Editing a nanobody against quinol monooxygenase YgiN

The target is quinol monooxygenase YgiN from Eubacteriales.

Target sequence: MIIDLIKFTAKTDCIDSAIRAMKTQTAQNRRDEGCLMSHVFQSGRNPAELYMLLGWENREALEKHLAAPHDAEFRADMDDKIAGPPEFFDWTQLV

Starting nanobody, numbered sequentially along the chain: EVQLVESGGGLVQAGGSLRLSCAASGSTSGTLVTGWYRQAPGKQRVVVASITISGITGYSNSVKGRFTISRDNAKNTVYLQMNSLKPEDTAVYYCWLLKPGWETYWGQGTQVTVSS

In silico complex, binder last:
Amino acid sequence: MIIDLIKFTAKTDCIDSAIRAMKTQTAQNRRDEGCLMSHVFQSGRNPAELYMLLGWENREALEKHLAAPHDAEFRADMDDKIAGPPEFFDWTQLV
Amino acid sequence: EVQLVESGGGLVQAGGSLRLSCAASGSTSGTLVTGWYRQAPGKQRVVVASITISGITGYSNSVKGRFTISRDNAKNTVYLQMNSLKPEDTAVYYCWLLKPGWETYWGQGTQVTVSS
Repeated sequence: MIIDLIKFTAKTDCIDSAIRAMKTQTAQNRRDEGCLMSHVFQSGRNPAELYMLLGWENREALEKHLAAPHDAEFRADMDDKIAGPPEFFDWTQLV
Repeated sequence: EVQLVESGGGLVQAGGSLRLSCAASGSTSGTLVTGWYRQAPGKQRVVVASITISGITGYSNSVKGRFTISRDNAKNTVYLQMNSLKPEDTAVYYCWLLKPGWETYWGQGTQVTVSS
């Protein structure tokens, strides 16, 4: 399983709209072939810090997602809601 | 530090075909996805077609079956073959390239005009 964890820092007045965009993307991700998980989390310490956790069966599934029109649409929708570029975390599942 | 140069746009009659090219240069290692957006007058820029480094493709519903995206990795070039063109395909077509971290690059655009 390929794990992607992505941190978004929402602009202060865009927190709710960013959450709505991420919830929409989560629903679309779950319909993508080979999507094993798609979850959104909000930091308990800073409500502007939002996280997306994705799991893909294999690299082909990840690439199909990257090429999907809904992923391009999500990137465009988030662009005006975040305070800077998203942060990507390269993780290995240990258990 | 990625440069994208589009070519192949122009004026064509409805039902005709065009082939767009996008040559990439600069720091292109690590490219995840490249492809095409378009922007019609007074509209938002929208995705048309995408291709991954391994050749996996995606198309918007409005162009599926009519447009074909392909790449020549040796030339660092991506192509959009546009068949059965309609007046609603009239737009500026932008090449774009995605690297890790949502690092995104855009070309200057090439005009496609489809006359009825």

All structures and binding outcomes here are computed predictions, not laboratory measurements.

Problem: The starting nanobody is our first template, the design to beat. Its Thr52, in the CDR2 loop, hydrogen-bonds to and packs against target Glu63, while Gly101, in CDR3, grazes target Pro85, Pro86 and Phe88. Is Thr52Asn/Gly101Asp better, worse or the same?

Solution: Far worse, the prediction says, with no reliable pose. Asparagine may disturb the hydrogen bond, or aspartate may suit its nonpolar neighbours poorly; the pair cannot tell us which.

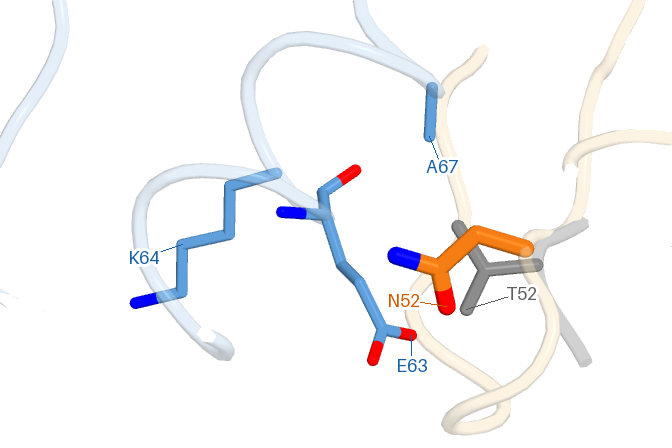
Thr52Asn overlaid on the template's pose near target Glu63, Lys64 and Ala67, with the old side chain gray, the new orange and the target blue. Here and below, any dashes link polar atoms that lie close in one sampled model; the discussion ignores those that don't recur across predictions.

Problem: Binder Ile53 in CDR2 brushes target Glu63, and Trp102 in CDR3 packs against target Phe8, Phe74, Arg75, Met78, Pro86 and Phe88. If we introduce Ile53Asp/Trp102Tyr, should we expect improvement?

Solution: No, expect a steep decline, with no dependable placement. Aspartate could repel Glu63, and tyrosine could underfill the largely hydrophobic pocket.

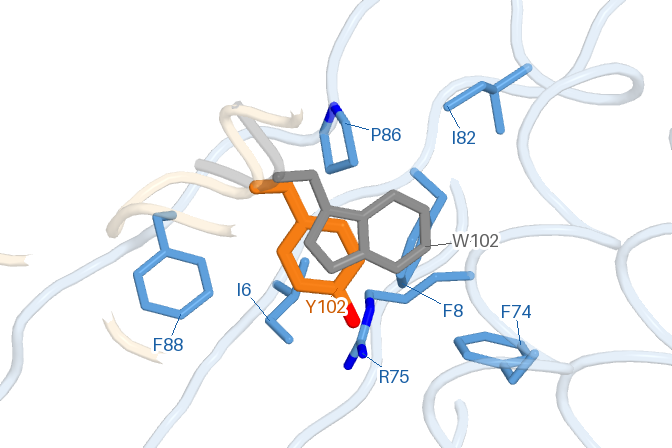
Trp102Tyr among target Phe8, Phe74, Arg75, Pro86 and Phe88.

Problem: Binder Val33 in CDR1 rests on target Leu66, and Gly58 in CDR2 skims target Ala67. Does Val33Lys/Gly58Lys outperform the template?

Solution: No, it is predicted to underperform badly, and its pose is uncertain. Long, charged side chains probably fit poorly against this nonpolar stretch of helix, though either edit could be responsible.

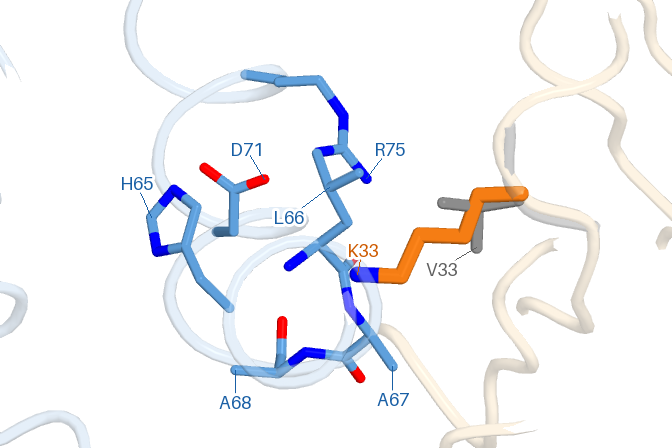
Val33Lys overlaid on the template's pose near target Leu66, Ala67, Asp71 and Arg75.

Problem: Again take binder Val33, on target Leu66, and Gly101, at the edge of target Pro85, Pro86 and Phe88. Is Val33Leu/Gly101Ala better, worse or the same?

Solution: Better, by prediction, and this candidate becomes the template. Leu33 reaches target Ala67 as well as Leu66, while Ala101 keeps glycine's light touch. Wider hydrophobic packing is a plausible reason, but the pair alone cannot assign credit.

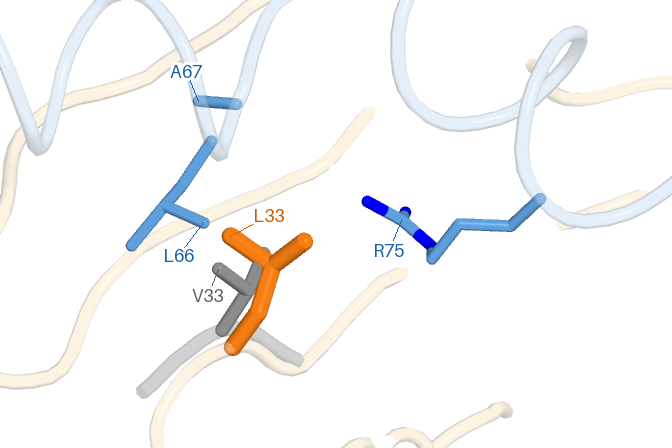
Val33Leu beside target Leu66, Ala67 and Arg75.

Problem: Binder Ser29 in CDR1 has no lasting contact with the target. Should we expect Ser29Asp to help?

Solution: No, expect no meaningful change, so the template stands. Aspartate makes no steady contact either, and its charge presumably stays in water.

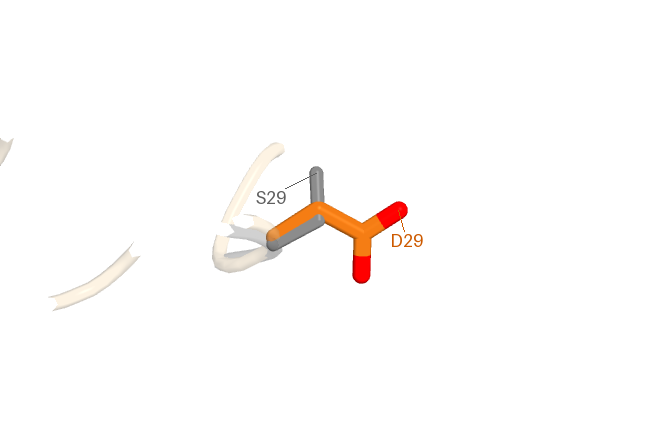
Ser29Asp, with no target residue near enough to draw.

Problem: In this template, binder Trp102 touches target Ile82 along with Phe8, Phe74, Arg75, Met78, Pro86 and Phe88. Does Trp102Ser outperform it?

Solution: No, it falls far behind in predicted binding. Serine merely grazes Pro86, and binder Leu98 loses its packing on target Arg75. This single edit suggests that the large indole ring anchors the interface and steadies neighbouring contacts.

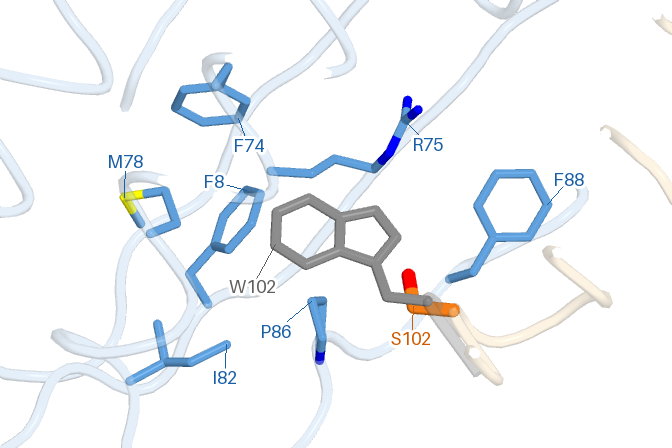
Trp102Ser among target Phe8, Phe74, Met78, Ile82 and Phe88.

Problem: Binder Ala101 lightly touches target Pro85, Pro86 and Phe88. Is the reversal Ala101Gly better, worse or the same?

Solution: About the same in prediction, with the same faint contacts, and the template keeps alanine. Since the methyl group matters little, the earlier gain most likely comes from Val33Leu.

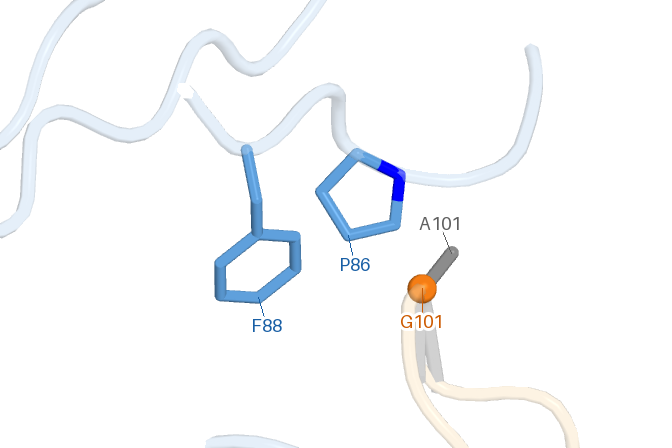
Ala101Gly beside target Pro86 and Phe88.

Problem: Stay with binder Ala101, on the fringe of target Pro85, Pro86 and Phe88. If we introduce Ala101Val, should we expect improvement?

Solution: No, expect a decline, even though valine now packs against Phe88. Its branched side chain may crowd a spot that accommodates glycine and alanine, or strain the loop carrying binder Trp102.

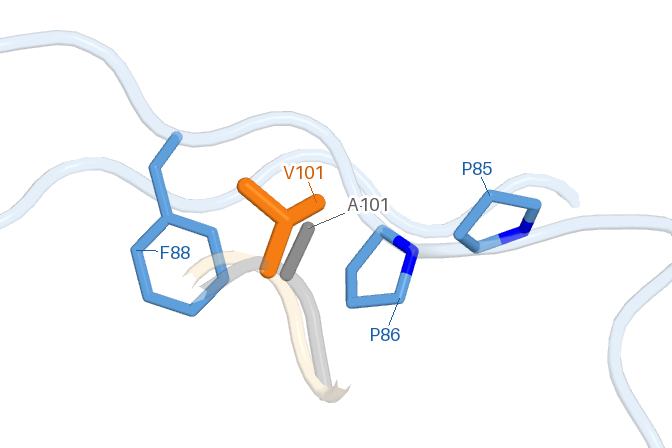
Ala101Val beside target Pro85, Pro86 and Phe88.

Problem: Binder Trp96, at the base of CDR3, packs against target Arg75. Does Trp96Asn outperform the template?

Solution: Yes, it is predicted to outperform, and it becomes the new template. Asn96 has no steady target contact, so the contacts do not explain the gain. Perhaps removing bulk lets CDR3 or the arginine settle more comfortably.

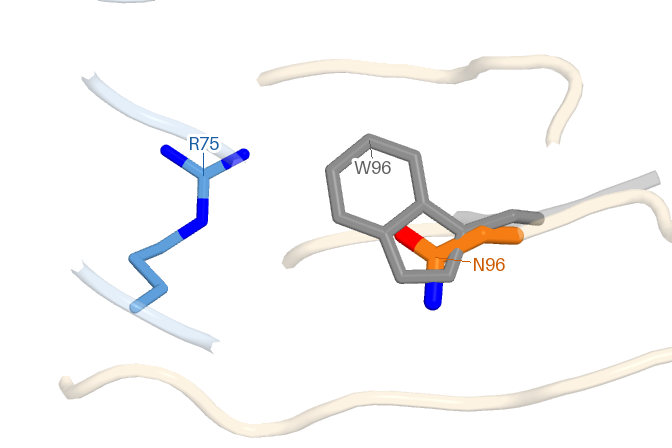
Trp96Asn near target Arg75.

Problem: Binder Ser50 in CDR2 lies against target Ala67, and Leu98 in CDR3 against target Arg75. Is Ser50Phe/Leu98Asp better, worse or the same?

Solution: Far worse in prediction, with no trustworthy pose. Aspartate could in principle pair with arginine, but it gives up leucine's nonpolar surface, and phenylalanine may not fit in serine's space. Their effects cannot be separated here.

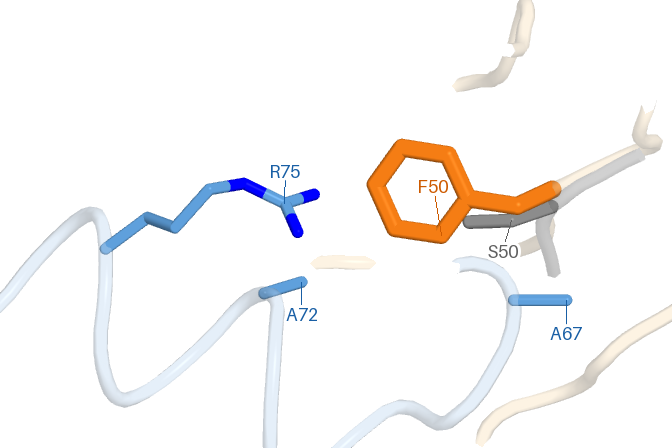
Ser50Phe near target Ala67, Ala72 and Arg75.

Problem: Binder Ser50 meets target Ala67, while Trp102 occupies the pocket around target Phe8, Phe74 and Phe88. Should we expect Ser50Ala/Trp102Ile to help?

Solution: No, expect a large decline and no reliable placement. Isoleucine is hydrophobic but lacks the broad, flat ring, making it the likelier cause, although Ser50Ala is not tested alone.

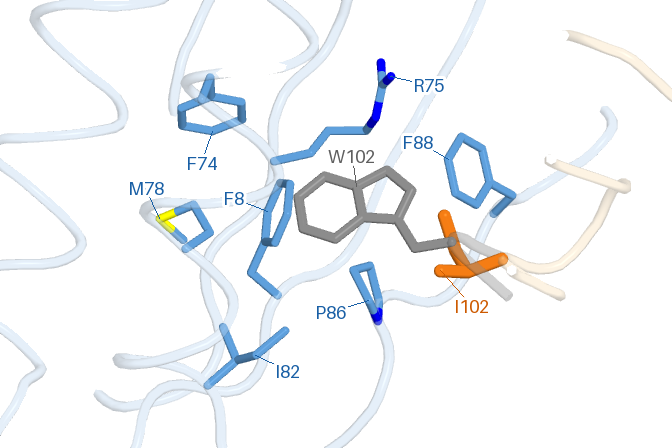
Trp102Ile among target Phe8, Phe74, Met78, Ile82 and Phe88.

Problem: Binder Leu98 leans on target Arg75. Does Leu98Ile outperform the template?

Solution: No, they are predicted to perform alike, so leucine stays. Isoleucine keeps the Arg75 contact, and binder framework residue Tyr37 gains packing on target Ala72 without evident benefit. Either medium-sized aliphatic side chain seems to serve.

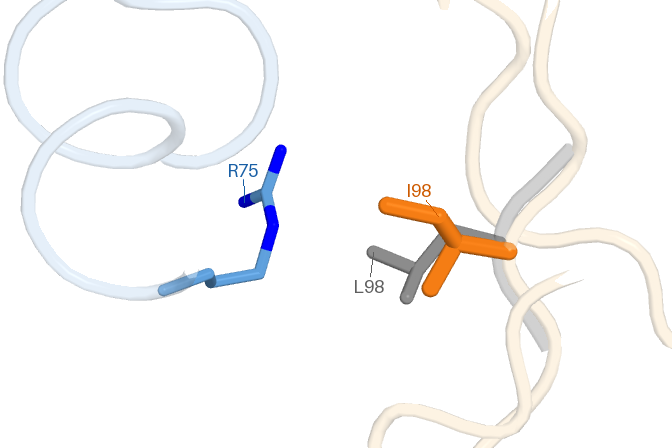
Leu98Ile beside target Arg75.

Problem: With binder Leu98 on target Arg75 and Trp102 in its hydrophobic pocket, is Leu98Tyr/Trp102Tyr better, worse or the same?

Solution: Far worse, by prediction. Tyr98 still packs on Arg75. Tyr102 holds target Arg75, Pro86 and Phe88 but loses Phe8, Phe74, Met78 and Ile82. That suggests the smaller, more polar ring fills the pocket poorly, though Tyr98 may share the blame.

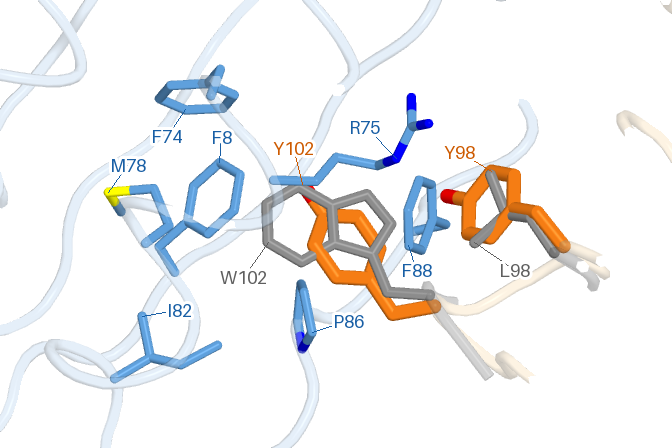
Leu98Tyr/Trp102Tyr with target Phe8, Phe74, Arg75, Pro86 and Phe88.

Problem: Binder Tyr59 in CDR2 just brushes target Pro69. If we introduce Tyr59Leu, should we expect improvement?

Solution: No, expect essentially no change, and the template stays. Leucine touches Pro69 just as lightly, so this peripheral position probably contributes little.

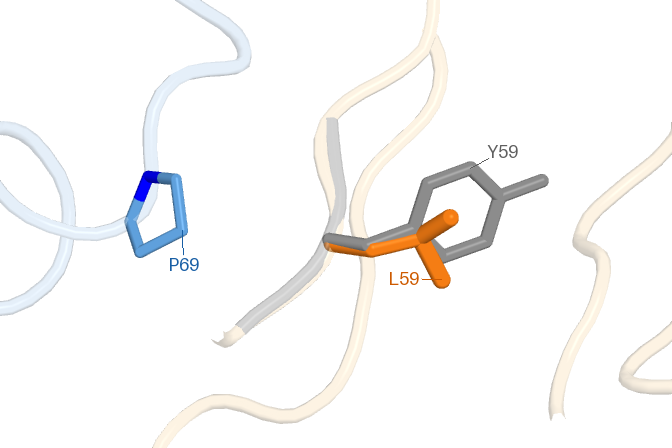
Tyr59Leu near target Pro69.

Problem: Return to binder Ser50, packed against target Ala67. Does Ser50Asp outperform the template?

Solution: No, it is predicted to underperform severely, with no convincing pose. A carboxylate pressed against alanine would likely shed water without gaining a partner there, and it also needs more room than serine.

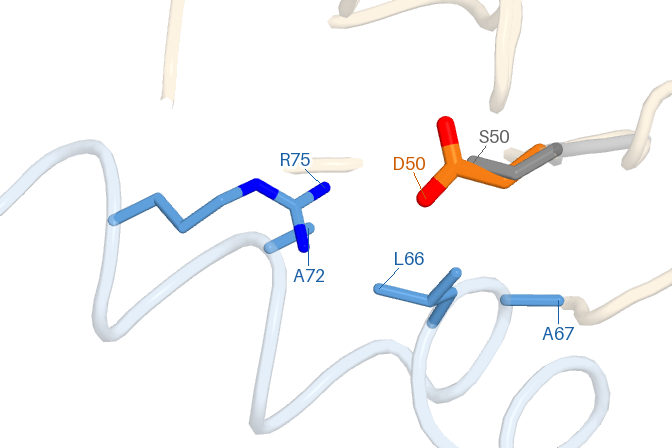
Ser50Asp near target Leu66, Ala67, Ala72 and Arg75.

Problem: Consider binder Leu98 again, resting on target Arg75. Is Leu98Trp better, worse or the same?

Solution: Worse, the prediction says. Trp98 still packs on Arg75, but binder Trp102 loses target Phe74 and Met78 while gaining a hydrogen bond to target Asp79. The extra bulk appears to shift the anchor, and the new bond apparently cannot repay the lost packing.

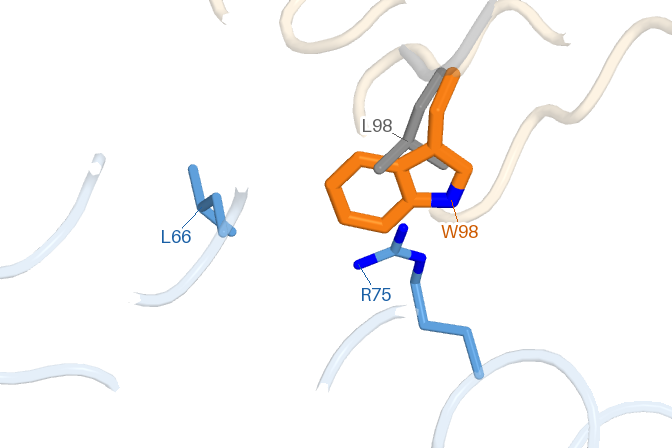
Leu98Trp beside target Leu66 and Arg75.

Problem: In CDR2, binder Ile56 packs against target Glu60, Glu63 and Lys64, and Gly58 skims target Ala67. Should we expect Ile56Glu/Gly58Phe to help?

Solution: No, expect a sharp decline, with no dependable pose. The new glutamate could be repelled by the target's glutamates despite the nearby lysine, or phenylalanine could collide with the helix.

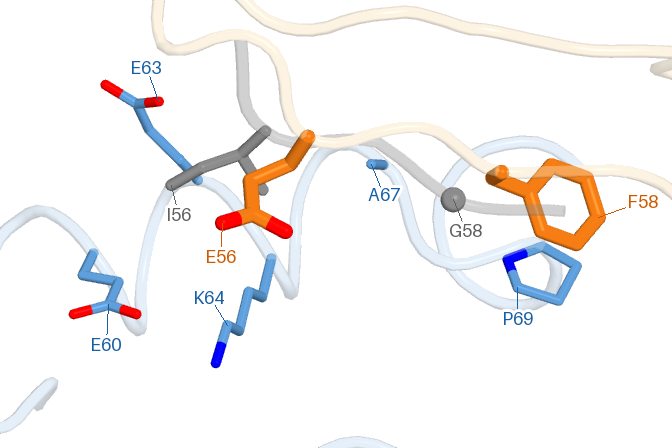
Ile56Glu/Gly58Phe near target Glu60, Glu63, Lys64, Ala67 and Pro69.

The best design carries Val33Leu/Trp96Asn/Gly101Ala. It is predicted to bind far better than the starting nanobody, with a confidently modelled interface.

Final sequence: EVQLVESGGGLVQAGGSLRLSCAASGSTSGTLLTGWYRQAPGKQRVVVASITISGITGYSNSVKGRFTISRDNAKNTVYLQMNSLKPEDTAVYYCNLLKPAWETYWGQGTQVTVSS

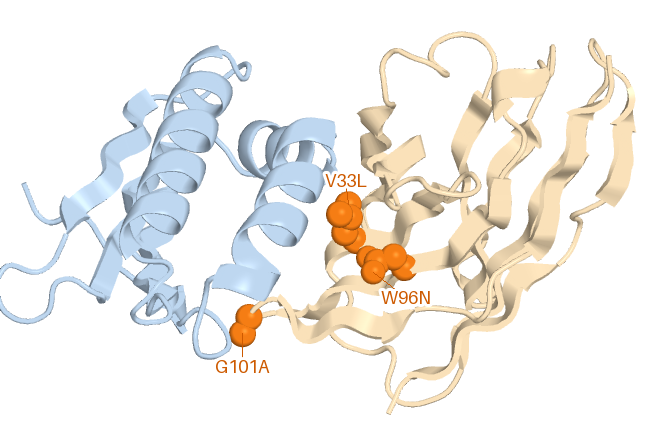
The final complex, with the target pale blue, the binder pale orange and the changed side chains as orange spheres.

What does this target want from a binder? Above all, the predictions favor tryptophan at binder position 102, filling the pocket of target Phe8, Phe74, Arg75, Met78, Ile82, Pro86 and Phe88. Around it, they favor leucine or isoleucine at 98 against target Arg75, glycine or alanine at 101, and asparagine over tryptophan at 96.

Along the target's helical surface, they favor binder Leu33 on Leu66 and Ala67, and a small, uncharged residue such as serine at 50, also on Ala67. Binder Thr52 and Ser54 hydrogen-bond to target Glu63, Ile56 packs on target Glu60, Glu63 and Lys64, and framework Val47 covers target Pro69 and Ala72. These last binder positions are never edited alone, so their preferences remain uncertain, while positions 29 and 59 tolerate the edits tried.

The predictions argue against shrinking residue 102, adding bulk at 98 or 101, and placing a negative charge at 50. They also caution against judging an edit by its contacts alone, since a design can gain one and decline, or lose one and improve.